Biochemist: The target is an ABM domain-containing protein from Heyndrickxia.

Its sequence is: MNVYVTTGTYAFLLKIKEKYPDEKMVLLQNPEHALLLHETEGKTVFASPRRYQLAASSGNLEDGIFFIFTHLPIPDEGKPVYEFHFKKNTPAIESKPGFAAYRLLRPVKGDTYIAITGWKDEESFEKWKRSIDYLLVHSLDLTEIGANKSTYDAPAFTKEYVIPQDEEEG

The starting minibinder is: HLSYADQLFIIFEDFYNDSQAAIEKNKGDEEESIREVEALERKYKRKIRKAKKRWRKMAAEQEEENQ

Structure prediction before any mutation:
């Protein structure tokens, strides 16, 4: 399973999503930009995609409203360990109230994974963030395990997104 | 004669198993489970540092041999 990601304006990405109604695409936004995520066994339709392989998956992304995208650079030496233990923790997150979906995106190039969690609301995510299960996933830092420090390594970071909702009243 | 990757697998597996045992022992008290897992985290971070130091030493020795 391939995963392709592109960012842009909401209006531009919506046109792309609507052009390919049979493709599995999820359109998300935050105050700074929109993001279109495409899951397929085939090729990308994006002009400038970020390219990933699906390493782990649960649930339907469109069942969520609030999303966390964690960008985690993992040195080569830690990649198998990270993926193994991410998959081992899967059953715990699925039982959390308000959980909708997760994805682990393995980069085709470079070291930066994207771990996506989708929730019914932000409160559900915050409850999980305070839980023991969250601690188990994030407790041993793999970003610093490489022998050689890279001068250009980006630090880990997190972005929040929402799936836009139709509002009939303000 | 374990590789660095193999040592990381063992360390993470032992951390996870010890953490699950602590959670089971303290079921119904998540705050106590968190405290015990944090203590285990410190223990296994020390083991990671030790394994990484050995790996960096071996990499430096190989670099000297290639000069």
């Amino acid at each position: 399973m391939n995963v392709y990601v592109t960012t842009g304006t909401y209006a531009f990405l919506l046109k792309i999503k609507e052009k390919y109604p049979d493709e599995k695409m999820v359109l998300l936004q935050n105050p700074e930009h929109a993001l279109l995520l495409h899951e397929t066994e085939g090729k990308t339709v994006f002009a400038s995609p970020r390219r990933y392989q699906l390493a782990a998956s649960s649930g339907n992304l469109e069942d969520g409203i609030f999303f966390i995208f964690t960008h985690l650079p993992i040195p080569d030496e830690g990649k198998p360990v990270y993926e193994f233990h991410f998959k081992k923790n899967t059953p715990a997150i699925e039982s959390k109230p308000g959980f909708a979906a997760y994805r682990l995106l393995r980069p085709v190039k470079g070291d930066t994974y994207i771990a996506i969690t989708g929730w019914k609301d932000e409160e559900s995510f915050e409850k999980w963030k305070r839980s023991i299960d969250y601690l188990l996933v994030h407790s041993l830092d793999l970003t610093e395990i490489g022998a050689n420090k890279s001068t250009y390594d980006a630090p880990a970071f997190t972005k929040e997104y929402v799936i836009p909702q139709d509002e009939e009243e303000g | 004669h374990l590789s660095y990757a193999d040592q990381l697998f063992i360390i993470f597996e032992d951390f996870y198993n010890d953490s699950q045992a602590a959670i089971e022992k303290n079921k119904g008290d998540e705050e106590e489970s968190i405290r015990e897992v944090e203590a285990l985290e410190r223990k296994y971070k020390r083991k990671i540092r030790k394994a990484k130091k050995r790996w960096r030493k071996m990499a430096a020795e190989q670099e000297e041999e290639n000069q």

Structural biologist: All the structures and binding effects we discuss are computed predictions, not laboratory measurements.

Biochemist: Explain what leucine in place of the binder's Lys45 does to binding.

Structural biologist: It leaves predicted binding essentially unchanged, so the starting design remains our baseline, the best so far. Either side chain rests against the target's Leu140 from helix 2, which suggests that this contact needs only hydrocarbon, not lysine's charge.

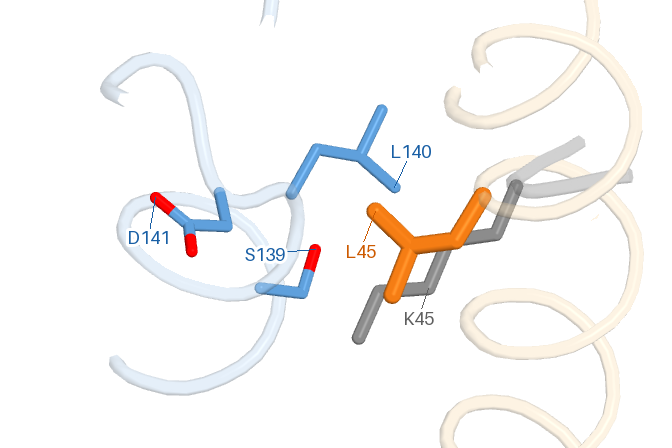
Leucine (orange) in place of the binder's Lys45 (gray), with target residues Ser139, Leu140 and Asp141 in blue. The close-ups each come from a single predicted structure, whose polar contacts are dashed; some don't hold up in repeat predictions, and the text doesn't count them.

Biochemist: Does the mutant with leucine in place of Phe9 lose affinity for the target?

Structural biologist: No, it gains predicted affinity and becomes the baseline. On helix 1, phenylalanine touches the target's Pro80, Val81 and Phe84; leucine keeps the latter two. The binder's Glu13 loses its salt bridge to target Lys88, but binder Phe12 now reaches target Phe84, and binder Glu41 hydrogen-bonds to the backbone of target Leu140. The smaller side chain may let the helices settle differently.

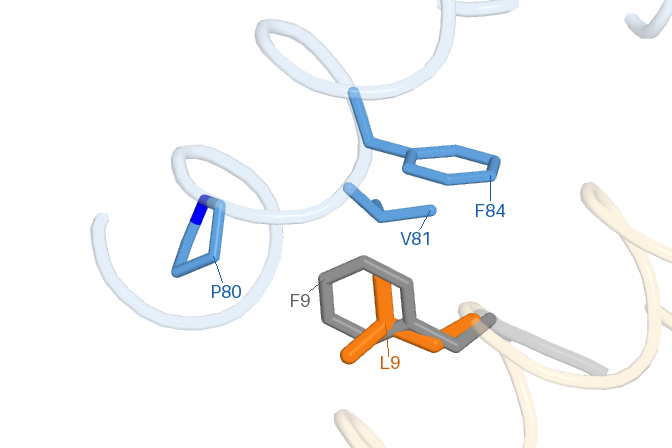
Leucine in place of Phe9, with target residues Pro80, Val81 and Phe84.

Biochemist: What is the expected outcome of leucine in place of both Ala5 and Phe12, with histidine in place of Glu41?

Structural biologist: Greatly diminished binding is expected, so the baseline stays. Phe12 ordinarily nestles among the target's Val81, Phe84, His85, Leu140 and Leu142, while Glu41 supplies that backbone hydrogen bond. The mutant cannot be placed reliably on the target, so there are no new contacts to interpret, and no single mutation can be blamed.

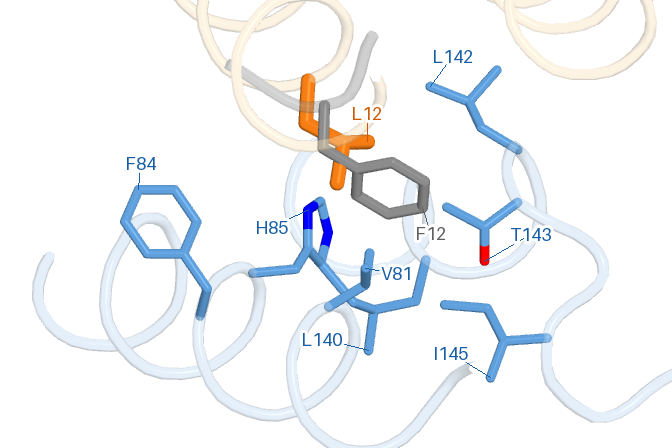
Leucine in place of Phe12, with target residues including Val81, Phe84, His85, Leu140 and Leu142.

Biochemist: Is the mutant with leucine in place of Ala5 and lysine in place of Glu30 expected to bind less well than the baseline?

Structural biologist: Yes, much weaker binding is predicted, and neither mutation is kept. Glu30, on helix 2, lies against the target's Ile132 and hydrogen-bonds to its backbone; lysine bonds to the backbone of target Arg130 instead. The binder's Leu5 reaches target Pro80, but its Leu8 loses target Ile145. Either the charge reversal or the added bulk could be unsettling the fit.

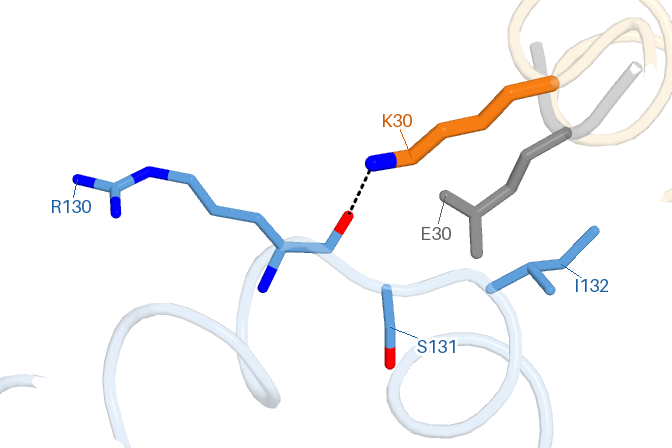
Lysine in place of Glu30, with target residues Arg130, Ser131 and Ile132.

Biochemist: Would the mutant with asparagine in place of Glu13 bind less well than the baseline?

Structural biologist: No, it is predicted to bind about as well, and the baseline stands. Both residues lean on the target's Phe84. With the salt bridge to target Lys88 already gone, the negative charge seems to contribute little.

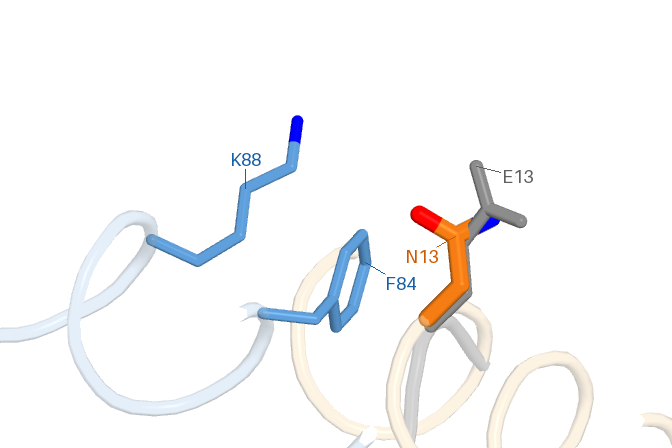
Asparagine in place of Glu13, with target residues Phe84 and Lys88.

Biochemist: I'm tempted to drop valine in place of Ile48 from the panel. Would that mean missing a better binder?

Structural biologist: No, drop it; predicted binding declines. Isoleucine reaches from helix 2 to the target's Leu140, whereas valine, one carbon smaller, makes no lasting contact. The binder's Val37 also loses target Leu136. Reduced hydrophobic packing is a plausible cause.

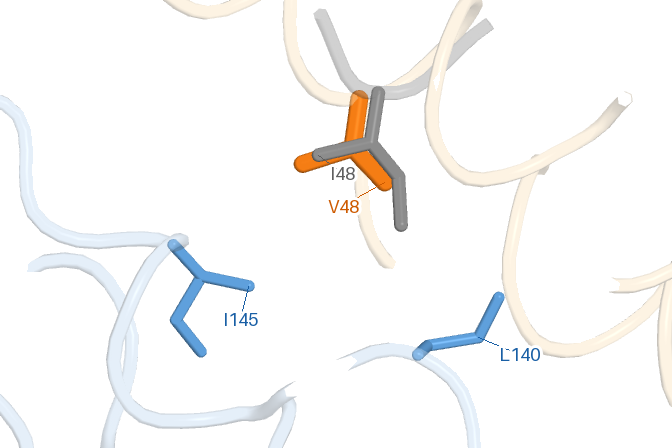
Valine in place of Ile48, with target residues Leu140 and Ile145.

Biochemist: Explain what valine in place of Leu8, together with glutamate in place of Ile23, does to binding.

Structural biologist: The pair severely impairs predicted binding and is set aside. In the baseline, Leu8 meets the target's Val81 and Ile145, and Ile23 meets its Ile132. Shortening one hydrophobic side chain and giving the other a charge could loosen both ends of helix 1, but the mutant has no dependable bound structure to confirm that.

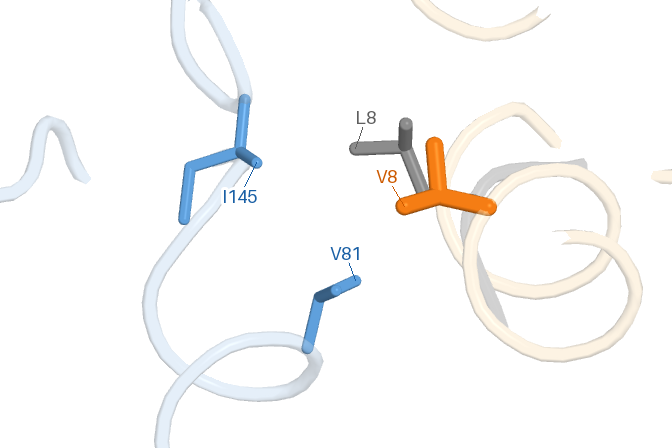
Valine in place of Leu8, with target residues Val81 and Ile145.

Biochemist: Is affinity lost with threonine in place of Ala5, aspartate in place of Glu41 and leucine in place of Ala59?

Structural biologist: No, computed affinity rises, and all three enter the baseline. Ala5 only grazes the target's Glu77, whereas threonine hydrogen-bonds to that residue's backbone and touches target Pro80. Asp41 keeps the bond to the backbone of target Leu140, though with less packing than glutamate, and Leu59 just brushes target Ala147. The added hydrogen bond is an attractive explanation, but these mutations are not separated.

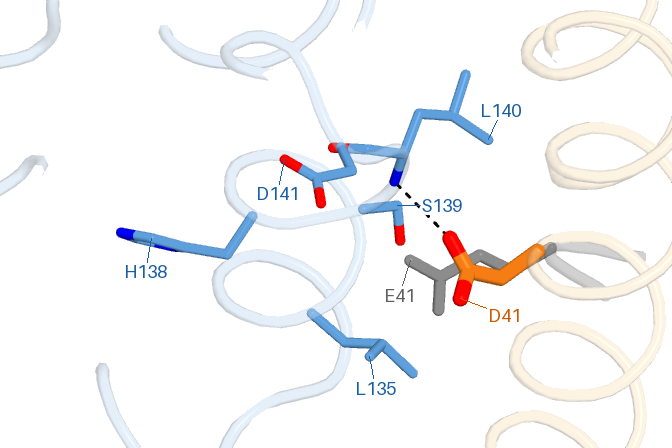
Aspartate in place of Glu41, with target residues including Ser139, Leu140 and Asp141.

Biochemist: What should we expect from leucine in place of Phe12 and tryptophan in place of Lys52?

Structural biologist: Probably unchanged binding, by the prediction, so neither is adopted. Leucine reaches the same target residues as phenylalanine, suggesting that the ring is dispensable. Lys52 hydrogen-bonds to the target's backbone at Glu144 and Gly146; tryptophan keeps only the Gly146 bond but lies against target Ile145, perhaps an even trade.

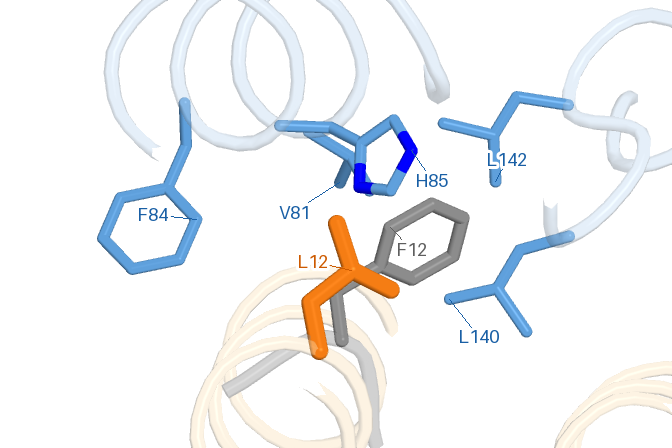
Leucine in place of Phe12, with target residues Val81, Phe84, His85, Leu140 and Leu142.

Biochemist: Would one anticipate a drop in predicted binding with aspartate in place of Glu13 and lysine in place of Glu24?

Structural biologist: No, comparable binding is expected, and the baseline holds. Aspartate preserves the contact with the target's Phe84. Position 24 has no persistent target contact with either side chain, which may be why reversing its charge is tolerated.

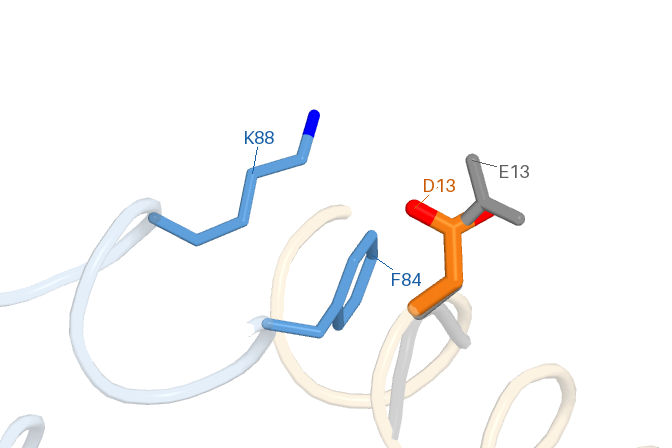
Aspartate in place of Glu13, with target residues Phe84 and Lys88.

Biochemist: Take phenylalanine in place of Lys45, threonine in place of Ile48 and tyrosine in place of Lys52. Would that mutant bind less well?

Structural biologist: No, about as well in the model, so we keep the baseline. Phe45 only skims the target's Leu140 and Asp141, Thr48 lets go of Leu140, and Tyr52 exchanges lysine's backbone hydrogen bonds for contact with target Ile145. Meanwhile the binder's Tyr44 settles onto target Leu140 and its Phe15 reaches target His85, possibly offsetting the losses.

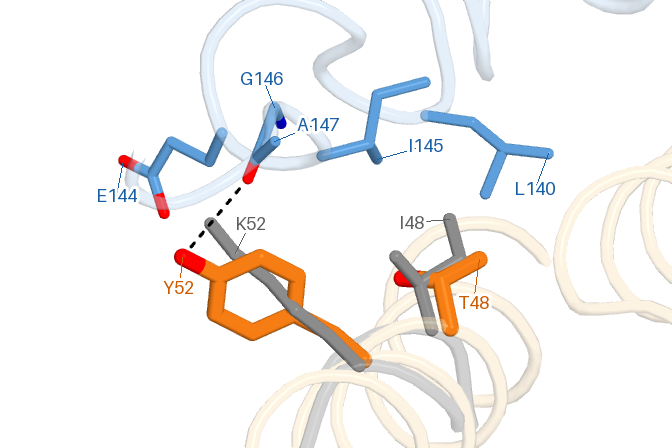
Tyrosine in place of Lys52 and threonine in place of Ile48, with target residues Leu140 and Glu144 through Ala147.

Biochemist: I'm tempted to skip arginine in place of Phe12 with alanine in place of Tyr44. Would I miss a better binder?

Structural biologist: No, skip it; predicted binding falls sharply, and no trustworthy bound arrangement emerges. Arginine would bring a charge into the largely hydrophobic patch that Phe12 covers, which is likely to be costly. Tyr44 makes only glancing contact with the target's Leu140, but removing its ring could also matter.

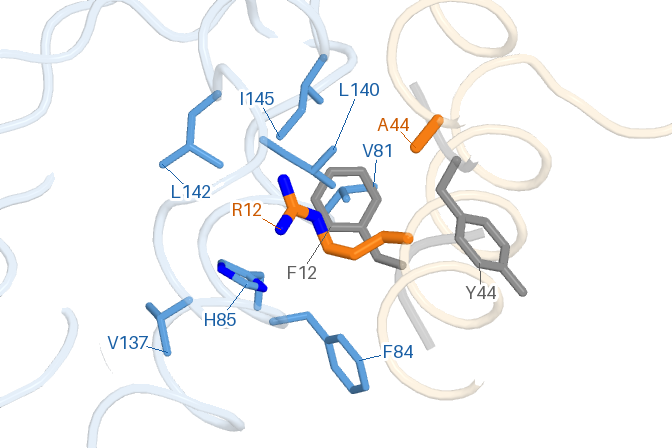
Arginine in place of Phe12 and alanine in place of Tyr44, with target residues including Val81, Phe84, His85, Leu140 and Leu142.

Biochemist: Explain the effect of phenylalanine in place of Leu9, leucine in place of Phe12 and isoleucine in place of Tyr44.

Structural biologist: Together they greatly impair modelled binding and are not retained. Phe9 regains the target's Pro80, and the salt bridge from binder Glu13 to target Lys88 returns. However, position 12 loses target Phe84 and Leu142, Ile44 has no stable contact, and binder Asp41 loses its hydrogen bond to target Leu140. This resembles the starting arrangement, casting suspicion on Phe9 without isolating it.

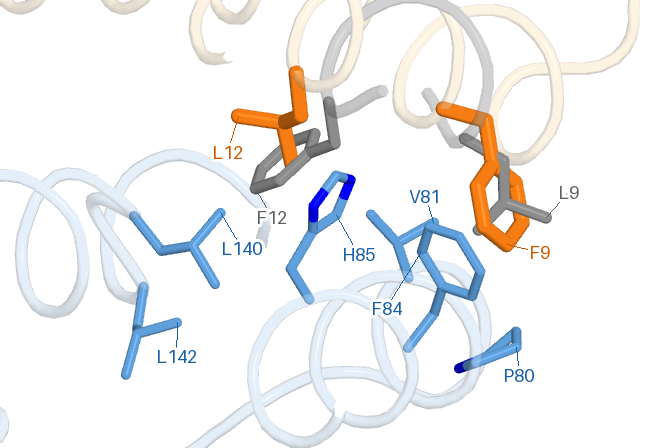
Leucine in place of Phe12 and phenylalanine in place of Leu9, with target residues including Pro80, Val81, Phe84 and Leu142.

Biochemist: Does the mutant with tryptophan in place of Phe15 lose affinity?

Structural biologist: Yes, predicted affinity is lost, so Phe15 stays on helix 1. Tryptophan keeps the contacts with the target's Leu136, Ser139 and Leu140 and adds its His85 and Asn89. Yet binder Phe12 loses target Phe84, and binder Lys45 loses target Asp141. The larger ring may gain its contacts at the expense of the surrounding fit.

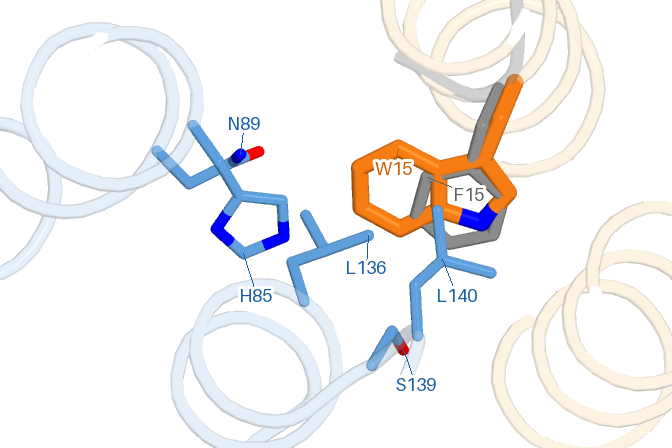
Tryptophan in place of Phe15, with target residues His85, Asn89, Leu136, Ser139 and Leu140.

Biochemist: What is the expected outcome of alanine in place of Phe12 and tyrosine in place of Trp55?

Structural biologist: Probably improved binding, and on that prediction both join the baseline. Alanine retains only the target's Phe84, while binder Phe15 picks up target His85. Tyr55, on helix 2, gives up target Gly146 but adds a hydrogen bond to target Glu77 that tryptophan lacks. The gain could reflect that bond, reduced crowding at position 12, or both.

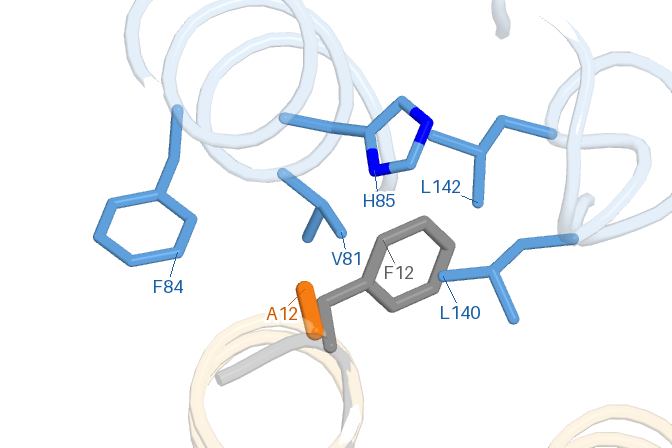
Alanine in place of Phe12, with target residues Val81, Phe84, His85, Leu140 and Leu142.

Biochemist: Is the mutant with methionine in place of Leu9 expected to bind less well than the baseline?

Structural biologist: No, similar binding is predicted, and leucine stays. Methionine keeps the target's Val81 and Phe84 and extends to its Pro80, but the binder's Thr5 loses that same proline, so packing seems merely redistributed.

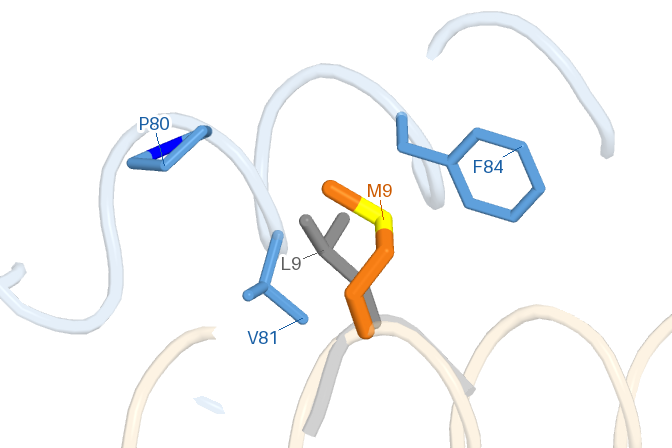
Methionine in place of Leu9, with target residues Pro80, Val81 and Phe84.

Biochemist: Which design comes out best overall?

Structural biologist: The one carrying Thr5, Leu9, Ala12, Asp41, Tyr55 and Leu59. It is predicted to bind far better than the starting design, with a confidently modelled interface.

Its sequence is: HLSYTDQLLIIAEDFYNDSQAAIEKNKGDEEESIREVEALDRKYKRKIRKAKKRYRKMLAEQEEENQ

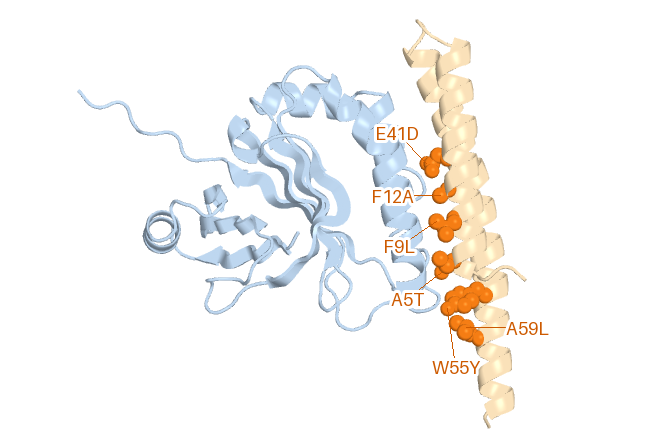
The final complex, with the target pale blue, the binder pale orange and side chains that differ from the start as orange spheres.

Biochemist: So what does this target want from a binder?

Structural biologist: The predictions favor a hydrophobic face spanning both helices. The binder's Leu8 and Leu9 cover the target's Val81, Phe84 and Ile145; its Phe15 and Ile48 meet target Leu140; and its Ile23, Ile34 and Val37 gather around target Ile132. Hydrogen bonds run from binder Tyr4, Thr5, Glu30, Asp41, Lys52 and Arg56 to the target's backbone, and from binder Tyr55 to target Glu77.

They also favor moderate size: leucine or methionine over phenylalanine at binder position 9, and phenylalanine over tryptophan at 15. Even alanine serves at 12, at least alongside Tyr55, while positions 13, 45 and 52 tolerate several side chains. They argue against shortening Ile48 on its own. With less certainty, because these mutations come in combinations, they also argue against shortening Leu8, placing a charge at 12 or 23, or reversing the charge at 30.